Mutating a minibinder against an ArsR family regulator

The target is an ArsR family transcriptional regulator from Halomicrobium.

Target sequence: MSQSQPAPERQDSNRIYHVLSNKHAREILRQIATDSKTIQDLTAVCSASRVTIYRQLDRLQEAGLVSTQMSYDPDGHHRRTYRARHAEITIAVGHEGLTVDIDHRCQ

Starting binder sequence: QKYEFEVVIKNEELIDIAFKLIKKFEKIIKKNPKKAEELFRDLEKELAKLSLPVELPEDGVIKVEASKDVIELAEKIAKRYEEAQ

Structure prediction before any mutation:
């Protein structure tokens, strides 16, 4: 009886900040905002190398901003797709500096 | 005085420009903390002109949902303080 693994909480605001500090990670999020994409799709539209894109996808997944699924092509081939895990992201700046928080909407 | 600008992003398309905007604010505040109060007062005044839900949960704290209009307005304000440097 396994349940869905809960999303990471705010314990790693440093991780979220550092992931979003990378321009390629932000570009990936922009590219998958409305629909999912394969690594091939992302390599074609992003300026980063395939290795860099994989690295940023891993970091985005660890931060809870991206999820992945296996998808079938019309001819039955399996392909991994990446999609934005929709969330409210709060970026704030003030006296104490810059903070980043994430809130996953489960509804 | 304590001032804070919070941008809530519900649309991943806006993450890049919102993050860049907030980094500009951070740079201005770090370079000239004495101008921070003026910067946030200018921001609050200009945001009041927009017909947007603006939450002020605490005095000195500005909380808005990210939109192209909000980001453009905040960028114009930040630019005034960048160029003065």
């Amino acid at each position: 009886m396994s349940q869905s693994q809960p999303a990471p909480e705010r314990q790693d605001s440093n991780r979220i900040y550092h992931v979003l500090s990378n321009k390629h990670a932000r570009e990936i999020l922009r590219q998958i905002a409305t629909d999912s994409k394969t690594i091939q799709d992302l390599t074609a539209v992003c300026s980063a190398s395939r290795v860099t894109i994989y690295r940023q996808l891993d970091r985005l997944q660890e931060a809870g901003l991206v999820s992945t699924q296996m998808s079938y092509d019309p001819d039955g081939h399996h392909r991994r797709t990446y999609r934005a895990r929709h969330a409210e992201i709060t970026i704030a700046v003030g006296h104490e500096g810059l903070t980043v928080d994430i809130d996953h909407r489960c509804q | 005085q304590k001032y804070e600008f919070e941008v809530v992003i519900k649309n991943e398309e806006l993450i890049d420009i919102a993050f860049k905007l907030i980094k500009k604010f951070e740079k201005i505040i770090k370079k000239n903390p004495k101008k921070a109060e003026e910067l946030f007062r200018d921001l609050e005044k200009e945001l009041a002109k927009l017909s947007l839900p603006v939450e002020l949960p605490e005095d000195g704290v500005i909380k808005v949902e990210a939109s192209k209009d909000v980001i453009e307005l905040a960028e114009k304000i930040a630019k005034r303080y960048e160029e003065a440097q």

All structures and binding effects here are computational predictions, and none was measured in an experiment.

The first variant carries Glu6Gln, and its predicted affinity is about the same as that of the parent, the best design so far. Position 6 lies in the binder's first strand, where glutamate and glutamine both rest against the target's Ala92. An alanine offers no charge to pair with, which may be why the acid is dispensable. The starting design remains the parent.

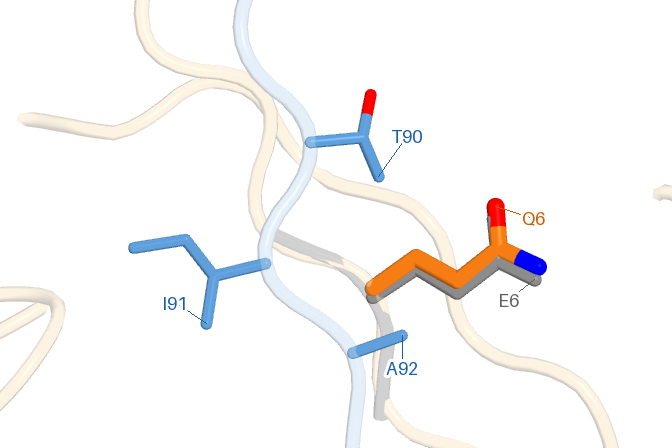
Glu6Gln beside the target's Thr90, Ile91 and Ala92, with the old side chain gray, the new one orange and target residues blue. Each close-up shows one of several predicted models, with close polar atoms joined by dashes; only those that persist from model to model count as bonds in the text.

Ile15Trp, in the binder's first helix, is predicted to weaken binding and is not kept. Isoleucine sits against the target's Leu29 and Ile89; tryptophan touches both and also reaches Leu65. Elsewhere, the binder's Glu13 and Lys20 gain contacts, but its Lys10 loses a salt bridge to the target's Glu88. The bulky ring may be accommodated only by shifting the binder, so more contact need not mean a better fit.

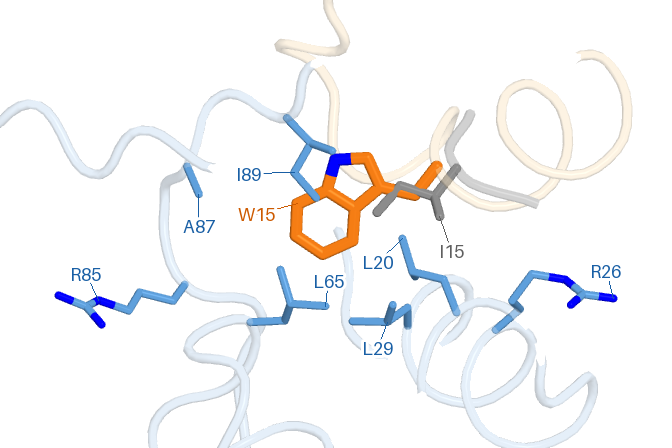
Ile15Trp among target residues including Leu29, Leu65 and Ile89.

With Phe5Tyr, predicted affinity falls sharply, and the parent stays. The backbone of the binder's Phe5 hydrogen bonds to that of the target's Val93, helping to pair a strand from each protein. The variant cannot be placed reliably on the target, so its contacts offer no explanation. One possibility is that the added hydroxyl is poorly tolerated where the ring packs, unsettling the strand.

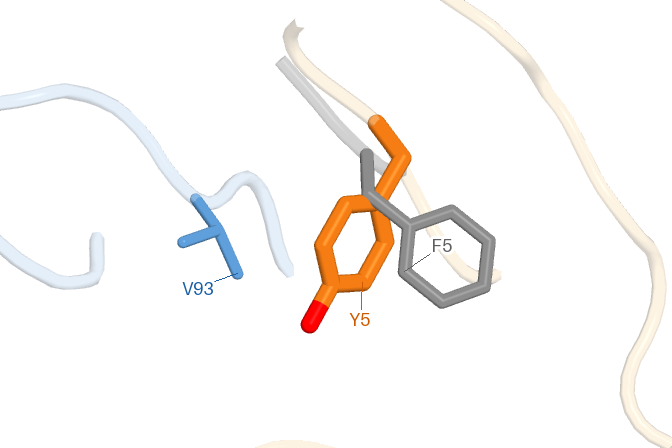
Phe5Tyr with the target's Val93.

The predicted effect of Glu12Arg, near the start of the binder's first helix, is negative. Glutamate lies against the target's Ala33, Ala84 and His86 and hydrogen bonds to the histidine. Arginine keeps Ala33, trades the others for Ile89, and hydrogen bonds to the backbone of Arg85 and Ala87. These surroundings are largely nonpolar, and the new bonds may not repay the cost of placing a positive charge there. The mutation is dropped.

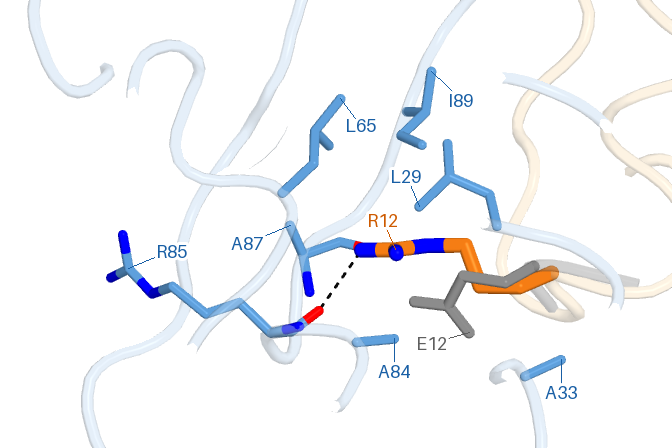
Glu12Arg with target residues including Ala33, Arg85, Ala87 and Ile89.

Phe19Trp is predicted to strengthen binding. From the binder's first helix, phenylalanine nestles among the target's Tyr17, Leu20, Ser21, Arg26 and Ile91. Tryptophan retains all of these and extends to Leu98, although the binder's Lys2 slips away from the target's His95. The larger ring probably fills this mostly hydrophobic hollow more completely, bridging the target's helical and strand surfaces. This variant becomes the parent.

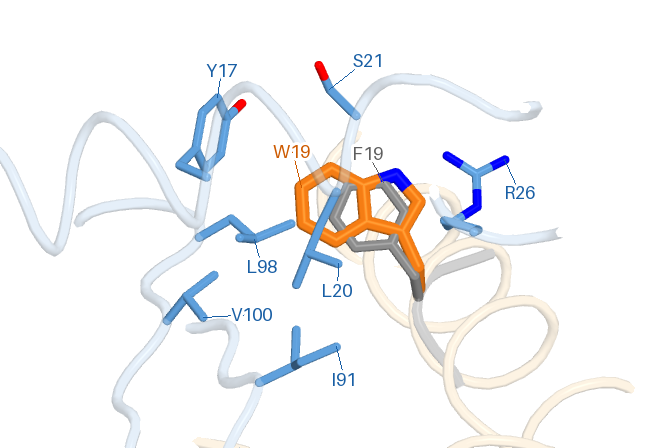
Phe19Trp surrounded by the target's Tyr17, Leu20, Ser21, Arg26, Ile91, Leu98 and Val100.

Asp16Lys is expected to hurt binding badly and is discarded. In the parent, this helix aspartate lies against the target's Arg26 and forms a salt bridge with it. Lysine makes no lasting contact with the target. Reversing the charge removes an attraction and probably adds repulsion from the arginine.

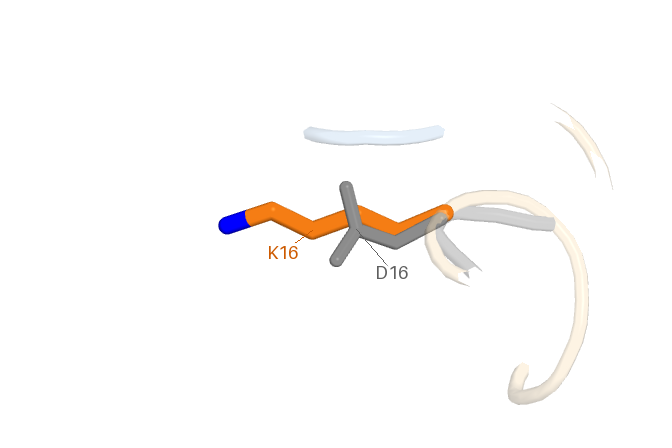
Asp16Lys with the old binder laid onto the new pose, where no target residue is near enough to be drawn.

Shortening a strand side chain with Glu4Asp leaves predicted affinity essentially unchanged. Glutamate leans on the target's Ala92, whereas aspartate only grazes Val93, Gly94 and His95. The binder's Ile15 also loses touch with the target's Arg26. Neither loss appears to cost much, and the parent keeps Glu4.

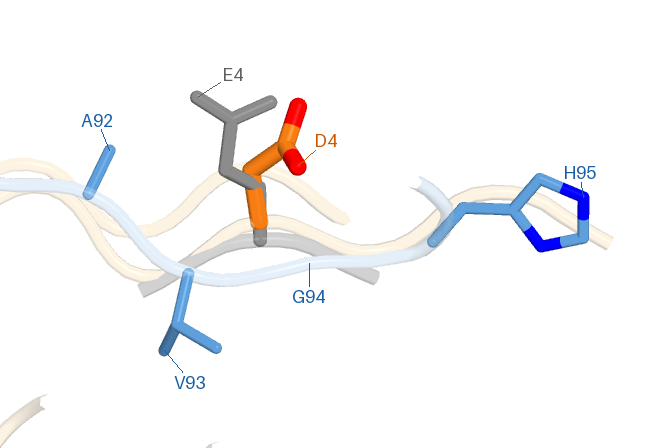
Glu4Asp alongside the target's Ala92, Val93, Gly94 and His95.

For Lys20Pro, the predicted effect is neutral. Both residues, in the binder's first helix, merely brush the target's Arg26. Nearby contacts shuffle: the binder's Glu12 and Glu26 gain hydrogen bonds to the target's backbone, while Glu12 leaves the target's Ala33 and Ile15 leaves its Leu29. Proline usually disrupts a helix, and the contacts do not explain why it is tolerated here. It is not carried forward.

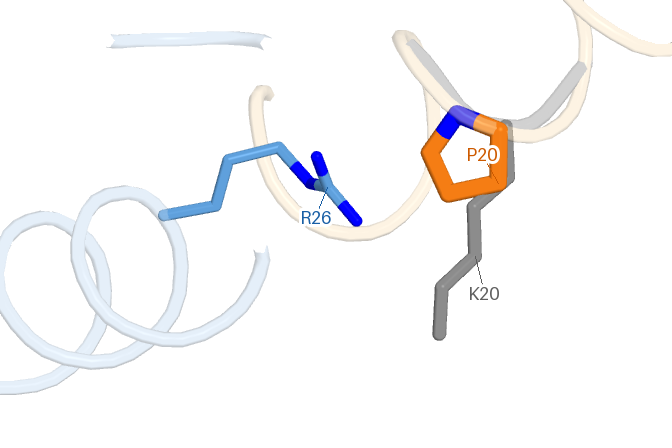
Lys20Pro next to the target's Arg26.

The Ile15Asp variant is far inferior by the score. The parent's isoleucine is wedged against the target's Arg26, Leu29 and Ile89, but aspartate holds no stable contact. The binder's Ile9 also comes away from the target's Ile89 and Ile91, and its Lys10 from Glu88, despite new contacts at the binder's Tyr3 and Asn11. Taken with the tryptophan result, this suggests that the site suits a medium-sized hydrophobic side chain. Ile15 stays.

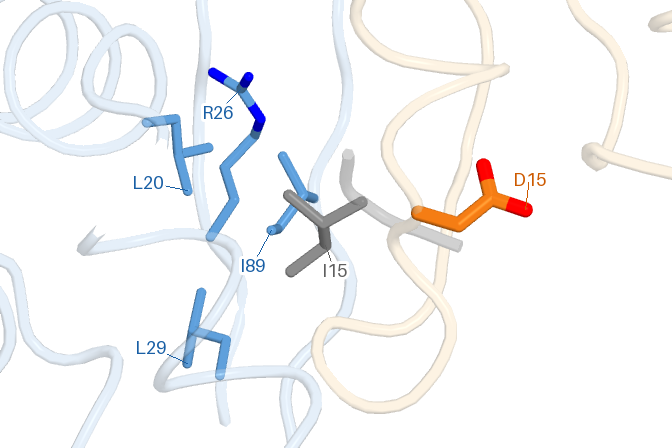
Ile15Asp with the target's Leu20, Arg26, Leu29 and Ile89.

Predicted affinity falls steeply with Ile29Asp, which is also set aside. This position in the binder's first helix has little direct contact: isoleucine skims the target's Val93, and aspartate skims Gly94. Yet the binder's Ile9 loses the target's Ile89, and its Lys23 loses Leu98. The isoleucine may support the binder's own hydrophobic packing, so that a charge here disturbs the interface from a distance.

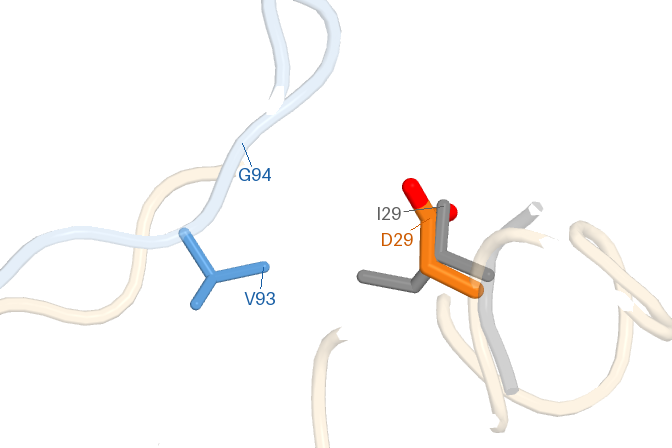
Ile29Asp near the target's Val93 and Gly94.

Tyr3Phe, in the loop before the binder's first strand, is expected neither to help nor to hurt. Both rings make only glancing contact with the target's Val93, Gly94 and His95, and the binder's Ile15 loses its contact with the target's Leu29. The hydroxyl seems to contribute little, and the parent is unchanged.

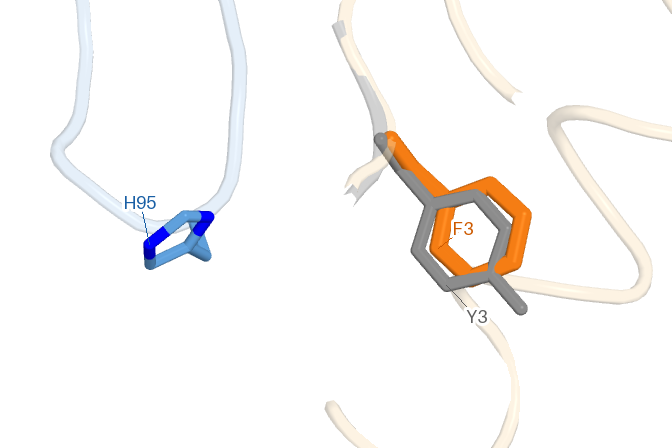
Tyr3Phe beside the target's His95.

Reversing a charge with Glu4Lys gives a variant about level with the parent by the score. Lysine rests on the target's Ala92 as glutamate does, and the binder's Lys2 regains contact with the target's His95. Since aspartate is also tolerated, neither length nor charge seems critical at position 4, in contrast to position 16, which faces a charged partner. Glu4 is retained.

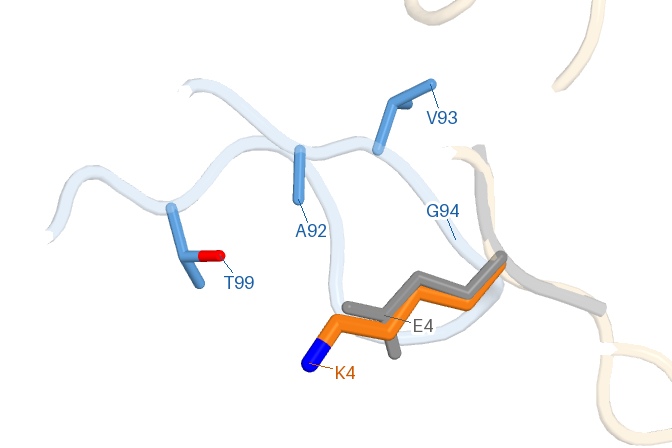
Glu4Lys with the target's Ala92, Val93, Gly94 and Thr99.

Val7His is predicted to weaken binding severely and is rejected. The binder's Val7 continues the strand pairing through a backbone hydrogen bond with the target's Ile91. With histidine, no dependable bound arrangement emerges, so the cause is uncertain. Valine's branched, nonpolar side chain favors strands, and a larger polar ring may disrupt the packing that holds this backbone in position.

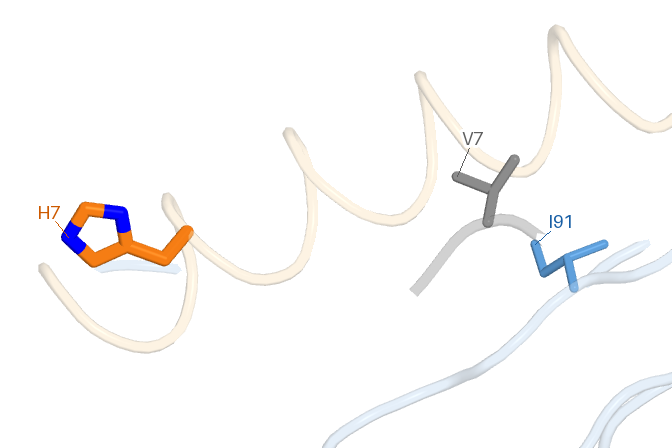
Val7His near the target's Ile91, with the variant laid onto the earlier design's pose.

The predicted effect of Phe5His is strongly negative, so Phe5 stays. The parent's backbone hydrogen bond to the target's Val93 cannot be traced in the variant, whose placement is too uncertain. Histidine is smaller than phenylalanine and tyrosine is larger, but both add polarity, suggesting that this position needs a nonpolar ring. A side chain can matter even when the contact with the target runs through the backbone.

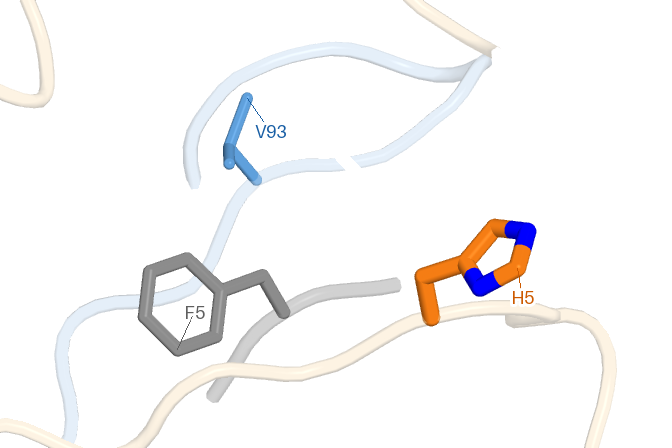
Phe5His near the target's Val93, with the variant laid onto the earlier design's pose.

Ile22Val makes no appreciable difference to predicted affinity. From the binder's first helix, valine meets the same target residues as isoleucine, namely Ile91, Val93 and Leu98, while the binder's Ile29 settles against the target's Gly94. The slightly smaller side chain apparently covers this hydrophobic patch adequately. The parent keeps its isoleucine.

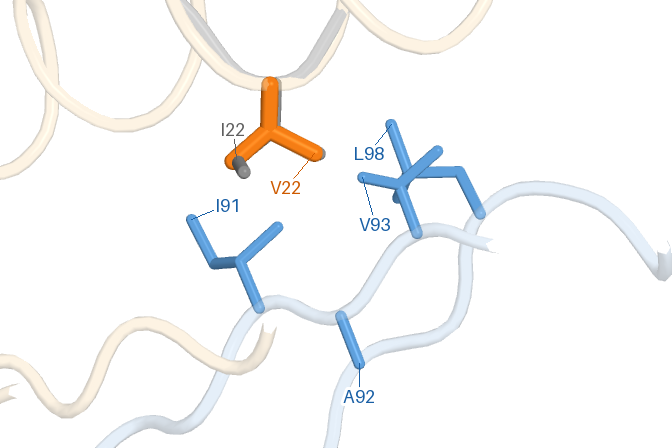
Ile22Val against the target's Ile91, Ala92, Val93 and Leu98.

With Glu12Phe, predicted affinity rises. The parent's glutamate touches the target's Ala33 and Ala84 and hydrogen bonds to His86. Phenylalanine gives up that bond, keeps both alanines and adds Leu29, Ala87 and Ile89. The binder's Ile15 loses the target's Ile89, and its Asp16 packs less against Arg26, though their salt bridge survives. An aromatic ring probably suits this nonpolar pocket better than either glutamate or arginine, despite their hydrogen bonds. The mutation is kept.

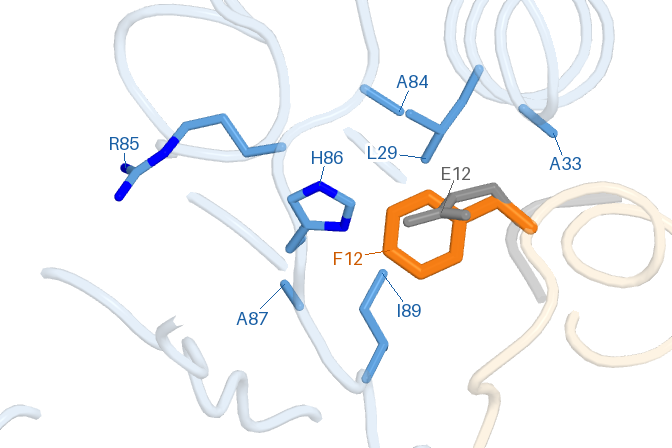
Glu12Phe among target residues including Leu29, Ala33, Ala84, Ala87 and Ile89.

This variant, combining Phe19Trp and Glu12Phe, is the best design overall. It is far superior to the start by the score, and its interface is predicted with confidence.

Final binder sequence: QKYEFEVVIKNFELIDIAWKLIKKFEKIIKKNPKKAEELFRDLEKELAKLSLPVELPEDGVIKVEASKDVIELAEKIAKRYEEAQ

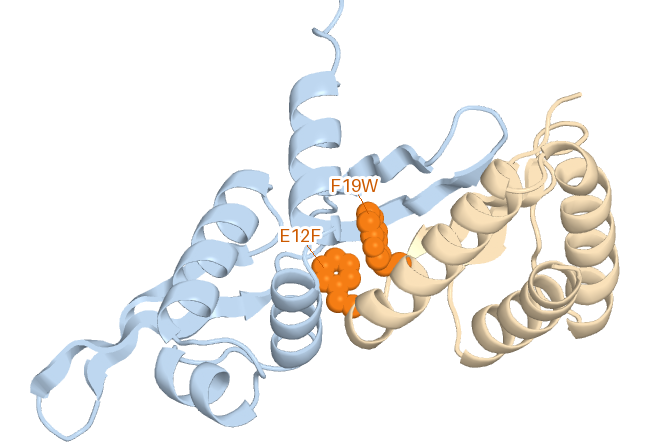
The final complex, with the target pale blue, the binder pale orange and side chains that differ from the start as orange spheres.

The predictions favor a binder that pairs a strand with the target and lays a hydrophobic helix face beside it. Binder positions 3, 5, 7 and 9 make backbone hydrogen bonds to the target's His95, Val93, Ile91 and Ile89, respectively. Phe5 and Val7 are best left nonpolar, whereas positions 3, 4 and 6 tolerate the substitutions tried. Just past the strand, the binder's Lys10 forms a salt bridge with the target's Glu88.

On the helix, the predictions favor phenylalanine at 12 for the pocket around the target's Leu29, Ala33 and Ile89, and tryptophan at 19 for the hollow between its Tyr17 and Leu98. They also favor isoleucine at 15, isoleucine or valine at 22, and aspartate at 16 facing the target's Arg26. The changes to avoid are polar rings at 5 and 7, a positive charge at 12 or 16, aspartate at 15 or 29, and a side chain as bulky as tryptophan at 15.